# Reading the interface of a minibinder against a wheat GRF-type protein

The target is a GRF-type domain-containing protein from wheat (Triticum), and the sequence used here may be a single domain of it. Its binding site consists largely of loops, with some strand and helix residues, and mixes aromatic side chains with polar and positively charged ones.

Target sequence: MASSSLSSGARSSSNAGDVGYYPNPSPIPYREHALAYEPASNCWCEEKGARRISWTNANPGRRFLNCQKSRDGGCKWFEWFDDPTTPFLRQLLVDLRDTVHNLRRENARLN

Starting minibinder, 72 residues: SRFIRIIRALAENENIVKVDVIRKKDGRLYLGLFDENGYEVMYVKVTREEAERAVRVIKRYNPDVQVQYIQQ

Backbone model:
């Protein structure tokens, strides 16, 4: 399972059933709707899987597939969509992620 | 189980250092897995049995993993 994705669906916890639980947010909006890919890969519920982006230290920027409703009683299916990121790109993406996070924190402090 | 195979694969490909087992007010149980900087590896609804098995598998990859049981 990836870190919080850019879509509100990845953080449905703040909107529905996850009162008081707040993971680190994605650094950047995903420009693609989670269901806009083809061909479909189906989760164990036999519905189209959502394609999302991981932002963990080990797999930053790596897309994966999981159940559209994983946080809302759906299934626990998970598969990597992308191959592992090269060591160079991994570190670059982590550094960019952290820079965005720090700038957001500083911006919030100044307001 | 298929879920446990996923947990094993994630433990091989992520640095899982924190596991939260969260009981919601309505009784639902969730498993949250996080890396060394607090980024989410996985967050899914689970049964008690699934949580227990997942924790055992994760501990084989990281015996020092921090496991917390949270009541909301």
């Amino acid at each position: 399972m990836a870190s919080s994705s850019l879509s509100s669906g990845a953080r449905s916890s703040s909107n529905a059933g996850d009162v008081g639980y707040y993971p680190n947010p994605s650094p950047i909006p995903y420009r693609e709707h989670a269901l806009a890919y083809e061909p479909a890969s189906n989760c164990w519920c036999e519905e189209k899987g959502a394609r999302r982006i991981s932002w963990t230290n080990a797999n930053p920027g790596r897309r994966f597939l999981n159940c559209q409703k994983s946080r809302d009683g759906g299934c626990k299916w998970f598969e990597w969509f992308d191959d592992p990121t090269t060591p160079f790109l991994r570190q670059l993406l982590v550094d960019l992620r952290d820079t965005v996070h720090n700038l957001r924190r500083e911006n919030a402090r100044l307001n | 189980s298929r879920f446990i195979r996923i947990i094993r694969a994630l433990a091989e490909n992520e640095n899982i250092v924190k596991v939260d087992v969260i009981r919601k007010k309505d009784g639902r149980l969730y498993l949250g897995l996080f890396d060394e900087n607090g980024y989410e590896v996985m967050y899914v609804k689970v049964t008690r049995e699934e949580a227990e098995r997942a924790v055992r598998v994760i501990k084989r990859y990281n015996p020092d993993v921090q496991v917390q049981y949270i009541q909301q």

All structures and binding effects described here come from computation, and none has been measured in a laboratory. In each round, a script makes one or more substitutions in the incumbent, the best design so far, and the variant is ranked against it. Substitutions always refer to the binder.

## The central loop and the aromatic contacts

Round 1 makes E36P, and the predicted interface is far worse than the incumbent's. Binder Glu36 sits in the central loop, between the second and third strands, where it rests against target Asn57 and hydrogen bonds to it. The variant has no reliable bound structure. Proline removes the polar side chain and restricts the backbone, so it may distort the loop.

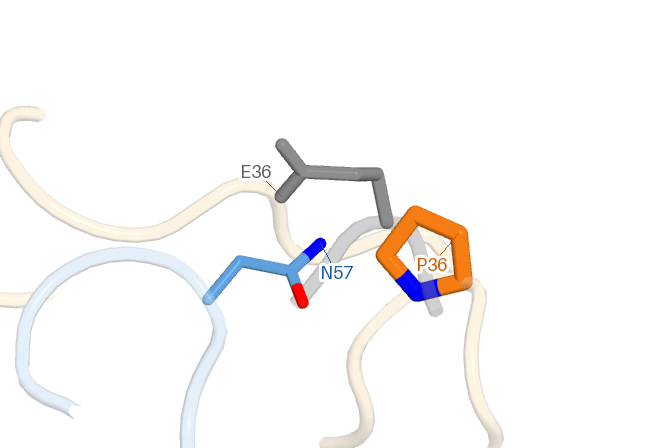
E36P beside target Asn57, with the old side chain in gray, the new one in orange and the target in blue. Here and below, any dashes link polar atoms that lie close in one sampled model; the description keeps to bonds found in a majority of the models.

Round 2 makes F3Q, which according to the model greatly decreases binding. Binder Phe3, in the first helix, lies against target Lys76, while the glutamine variant cannot be placed with confidence. A flat ring plausibly covers the hydrocarbon stretch of a lysine better than a polar amide can.

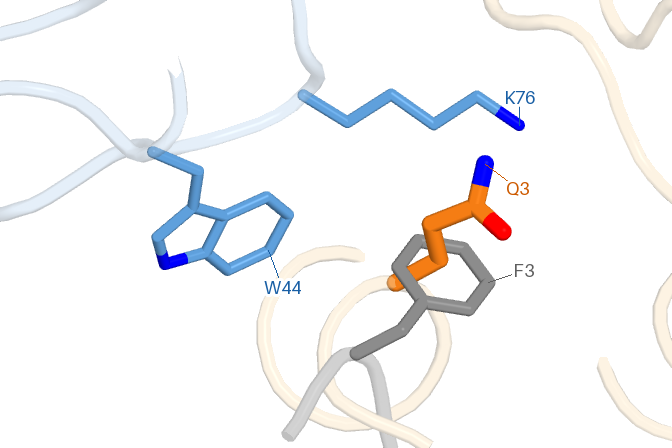
F3Q with target Trp44 and Lys76.

Carrying F34V in round 3, the binder is expected to attach far less firmly. Its Phe34, on the second strand, contacts target Tyr21. The variant's position is uncertain, but valine is probably too short to replace the ring, either against the target or within the binder's fold.

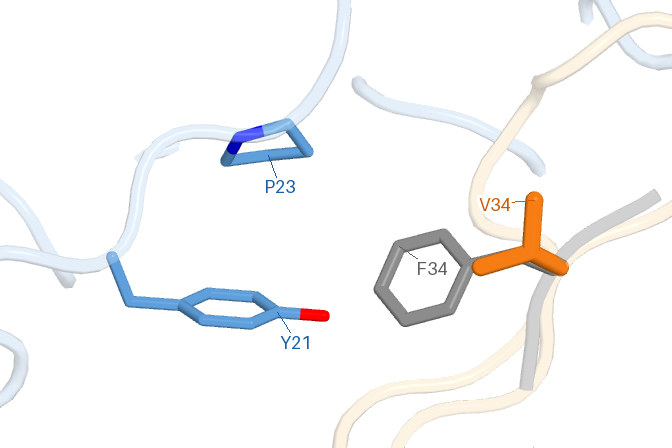
F34V laid onto the incumbent's pose, with target Tyr21 and Pro23.

Round 4 combines E14R, D20E and Y39F, and predicted affinity is severely compromised. Binder Glu14, just after the first helix, hydrogen bonds to target Thr56 and Asn59, while binder Asp20, on the first strand, only grazes target Tyr21. In the central loop, binder Tyr39 nestles against target Asn24, Trp55, Thr56 and Arg97, and hydrogen bonds to that arginine. No dependable complex emerges. Reversing the charge at position 14 or removing the tyrosine hydroxyl could be costly, but the effects cannot be separated.

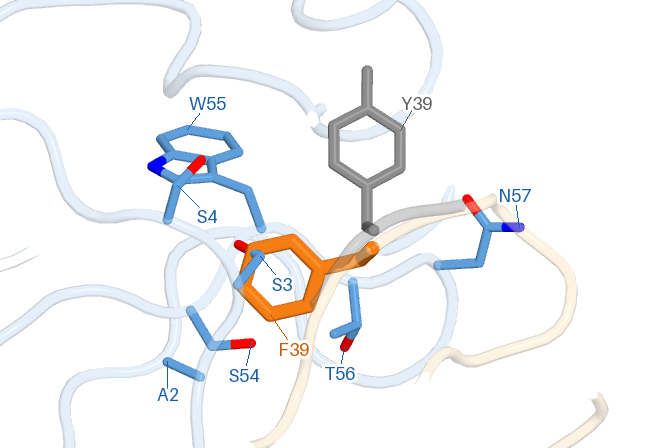
Y39F laid onto the incumbent's pose, with target residues including Trp55, Thr56 and Asn57.

Round 5 brings R2E, E14Y and F34V, and modelled binding moves sharply downward. Binder Arg2, in the first helix, leans on target Trp44, and the polar contacts of binder Glu14 are again at stake. The new contacts cannot be read reliably. F34V is very damaging alone, so this round says little about its companions.

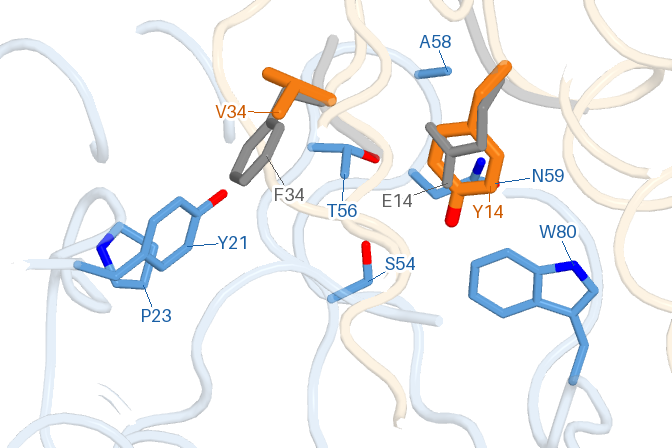
E14Y and F34V overlaid on the incumbent's pose, with target residues including Tyr21, Pro23, Thr56 and Asn59.

## The first helix and nearby loops

Round 6 makes N13E, and the predicted interface is better than the incumbent's. Binder Asn13, at the end of the first helix, hydrogen bonds through its backbone to target Asn59. Glutamate keeps that bond and adds a salt bridge to target Arg62 and a hydrogen bond to target Trp80. The longer, negatively charged side chain seems well suited to reach both the arginine and the indole NH. N13E is carried forward.

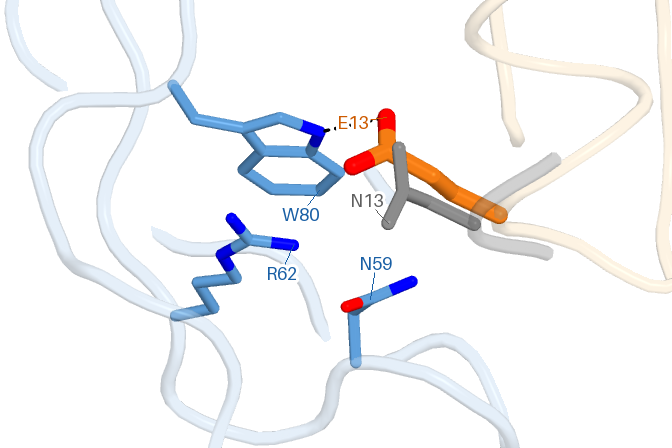
N13E with target Asn59, Arg62 and Trp80.

Round 7 joins F3Y, E14R and N37F, which the model says greatly decrease binding. In the incumbent, Phe3 meets target Lys76, Glu14 bonds to target Thr56 and Asn59, and Asn37 touches target Asn57 while its backbone bonds to target Asn24. The variant has no trustworthy placement. E14R appears in a second large loss, but again in company, so it remains only a suspect.

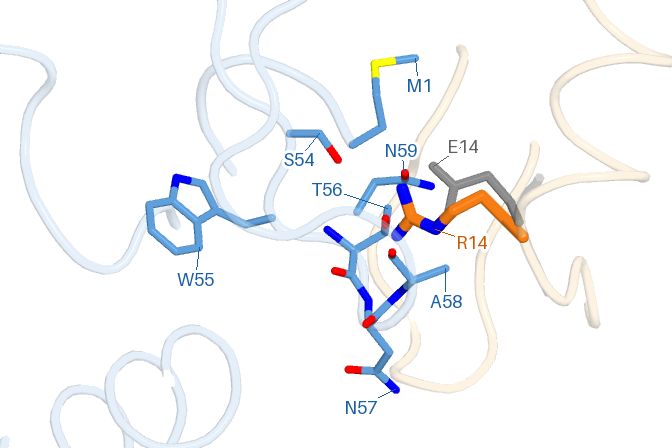
E14R laid onto the incumbent's pose, with target residues including Thr56 and Asn59.

With L10N, E13D and Y39E in round 8, the binder is predicted to hold far less firmly. Its helix residue Leu10 loses the nonpolar side chain that meets target Phe78, Glu13 is shortened, and Tyr39 gives up its ring. Aspartate might fall short of target Arg62 despite keeping the charge. Without a credible bound structure, any of the three could be responsible.

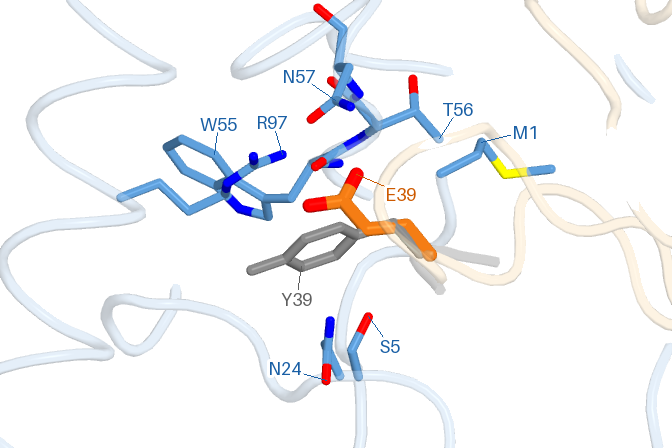
Y39E overlaid on the incumbent's pose, with target residues including Asn24, Trp55, Thr56 and Arg97.

## Along the central loop

Round 9 makes G38N, and predicted affinity is essentially unaltered. Binder Gly38 only brushes target Pro23 and Asn24. Asparagine hydrogen bonds to the backbone of target Tyr22 and pairs backbone to backbone with target Asn24, while binder Glu40 gains contact with target Pro23. New hydrogen bonds may merely repay the cost of displacing water. The incumbent keeps glycine.

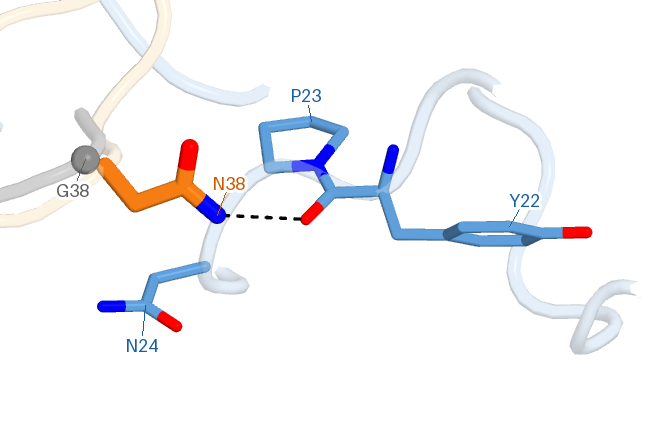
G38N with target Tyr22, Pro23 and Asn24.

Round 10 combines I6M, E36H and Q72A, and computed binding falls steeply. Binder Ile6, in the first helix, fits against target Trp44, Trp77 and Phe78, whereas methionine trades Trp44 for target Lys76. Binder His36 loses the hydrogen bond and most of the contact with target Asn57. At the binder's C terminus, alanine gives up Gln72's contact with target Val19 and scarcely reaches target Asp18. These losses may together outweigh a new contact between binder Met42 and target Phe78.

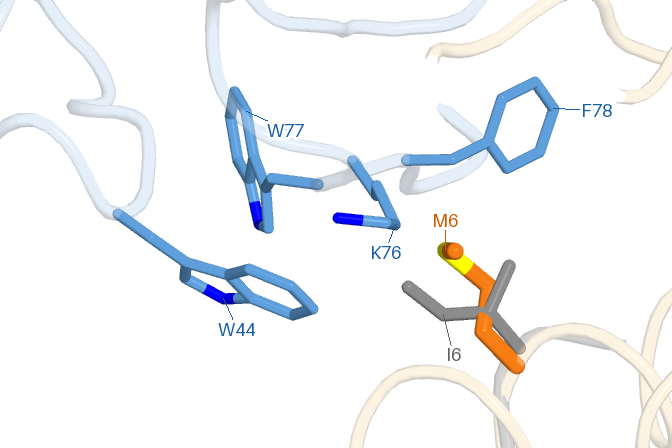
I6M with target Trp44, Lys76, Trp77 and Phe78.

Round 11 makes D35S, and the predicted interface is about equal to the incumbent's. Serine still rests on target Thr56 but loses aspartate's hydrogen bond to the backbone of target Asn57. Binder Glu36 also loses its bond to Asn57, and binder Asn37 its packing there. These contacts appear dispensable, which suggests that E36P costs more than a hydrogen bond. Aspartate stays.

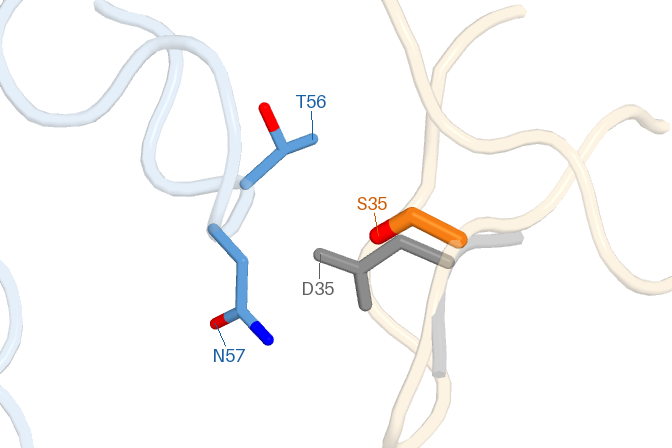
D35S with target Thr56 and Asn57.

Round 12 introduces L10K, E40M and V44Y, which in the model greatly reduce binding. Lysine puts a charge where binder Leu10 meets target Phe78. Methionine cannot form the salt bridge from binder Glu40 to target Arg71, and tyrosine adds bulk where binder Val44, on the third strand, touches target Lys76. Each is a plausible cost, but the complex is too uncertain to tell them apart.

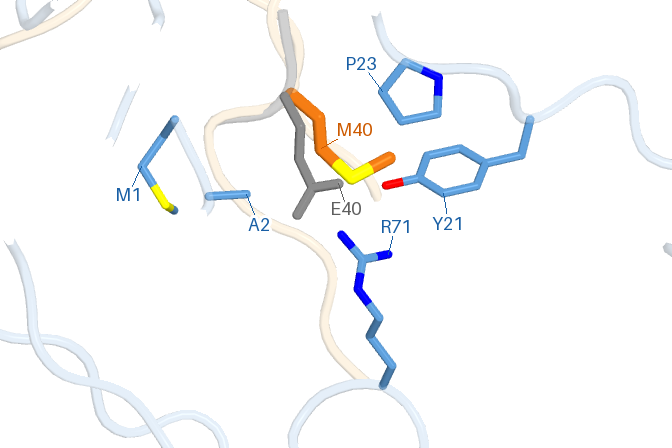
E40M laid onto the incumbent's pose, with target residues including Ala2, Pro23 and Arg71.

Carrying E40Y alone in round 13, the binder is expected to attach much more weakly. Its Glu40 touches target Ala2 as well as pairing with target Arg71, and tyrosine yields no convincing bound arrangement. This round isolates position 40 and suggests that its negative charge matters, though the ring's bulk could also contribute.

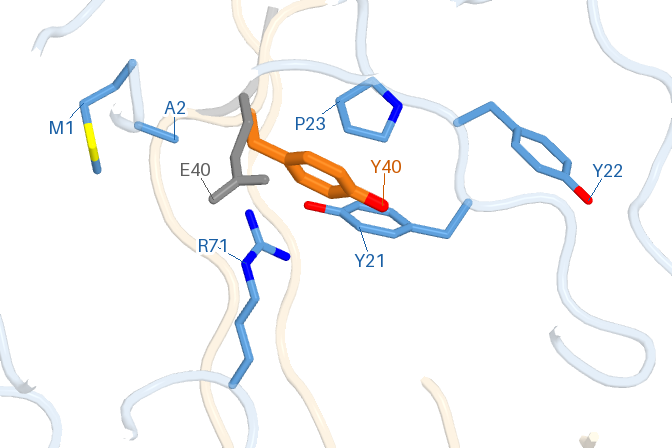
E40Y overlaid on the incumbent's pose, with target residues including Ala2, Tyr21 and Arg71.

## The sheet and its surroundings

Round 14 combines A9M, Y30F and G32Q, and predicted affinity is improved. Binder Ala9, in the first helix, has no lasting target contact, whereas methionine reaches target Phe78 and Trp80. On the binder's second strand, Phe30 rests on target Gly73, giving up tyrosine's packing on target Arg71 and its bonds to the Arg71 and Gly73 backbones. Binder Gln32 skims target Tyr21, Pro23 and Arg71, where glycine makes no steady contact.

Elsewhere, binder Arg28 gains a bond to the backbone of target Asp72, and binder Glu40 and Glu50 settle against target Pro23 and Lys76, respectively. Binder Tyr43 leaves target Tyr21. Methionine covering two aromatic rings is an attractive explanation, but no variant isolates it. All three substitutions are carried forward.

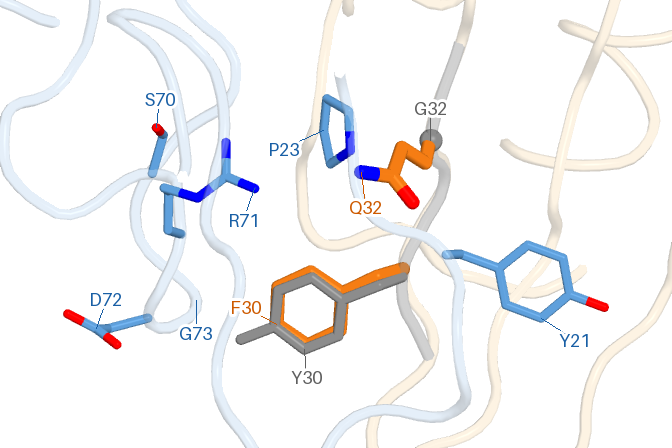
Y30F and G32Q with target residues including Tyr21, Pro23, Arg71 and Gly73.

Round 15 makes Q68R, and modelled binding shows no clear shift. Binder Gln68, on the fourth strand, hardly reaches target Tyr21. Arginine makes only glancing contact with target Asp18, Gly20 and Tyr21, and forms no salt bridge. The position seems too peripheral for this change to matter, and glutamine remains.

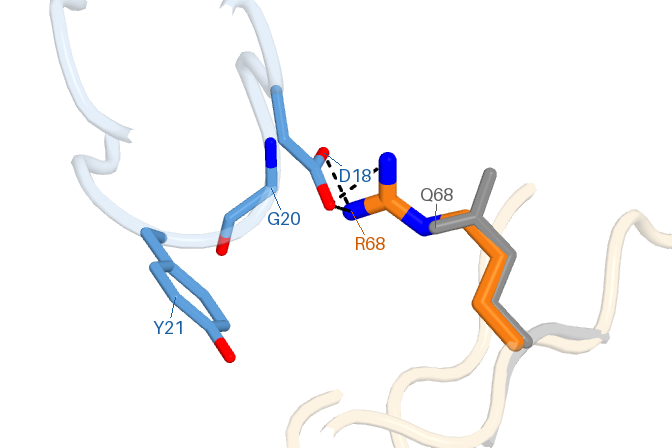
Q68R with target Asp18, Gly20 and Tyr21.

Round 16 makes L10E, D35H and E40S, and the predicted interface is far worse than the incumbent's. Glutamate replaces the leucine beside target Phe78, histidine enlarges the residue next to target Thr56 and Asn57, and serine removes the charge that pairs with target Arg71. The variant cannot be positioned reliably. The result fits earlier losses involving binder positions 10 and 40 without singling out either.

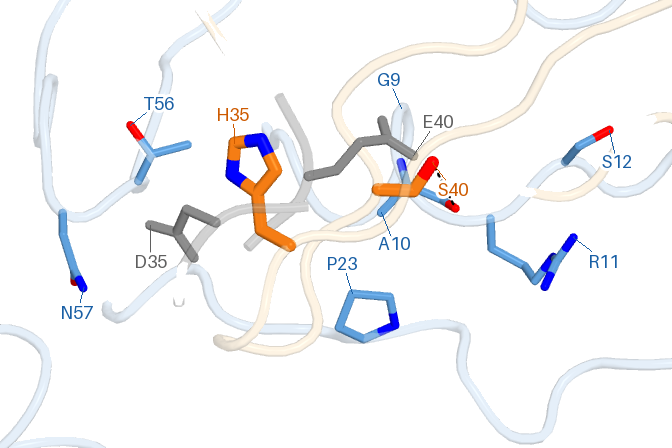
E40S and D35H laid onto the incumbent's pose, with target residues including Pro23, Thr56 and Asn57.

## The whole interface

The best design is the round 14 variant, carrying A9M, N13E, Y30F and G32Q. Its predicted binding ranks far above that of the start, and its interface is modelled with confidence.

Final sequence: SRFIRIIRMLAEEENIVKVDVIRKKDGRLFLQLFDENGYEVMYVKVTREEAERAVRVIKRYNPDVQVQYIQQ

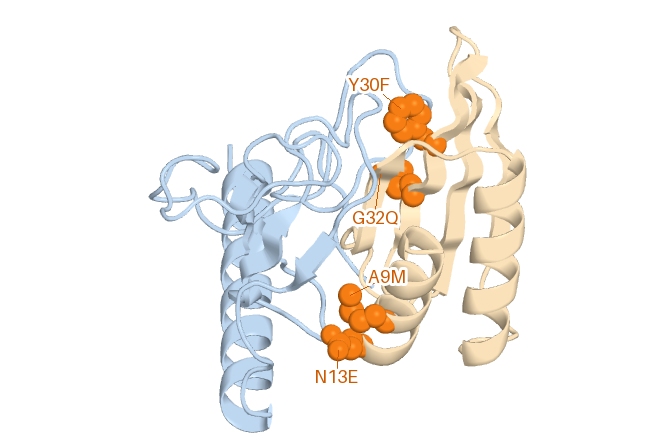
The final complex, with the target in pale blue, the binder in pale orange and side chains that differ from the start as orange spheres.

The predictions favor a binder with a nonpolar face on its first helix: Phe3 against target Lys76, and Ile6, Met9 and Leu10 across the aromatic patch of target Trp44, Trp77, Phe78 and Trp80. They also favor glutamate at binder position 13, for target Arg62 and Trp80, and at position 40, for target Arg71. Binder Phe34 supplies a ring near target Tyr21 and Pro23. Single substitutions support the choices at positions 3, 13, 34 and 40.

The evidence for binder positions 6, 9 and 10 comes only from contacts and combined substitutions. The same holds for binder Glu14, facing target Thr56 and Asn59, and binder Tyr39, facing target Trp55 and Arg97. Binder positions 35, 38 and 68 tolerate serine, asparagine and arginine, respectively, without predicted gain.

In the binder, the predictions disfavor proline at 36, glutamine at 3, valine at 34 and tyrosine at 40. More tentatively, they argue against polar or charged residues at 10 and against replacing Glu14 or Tyr39.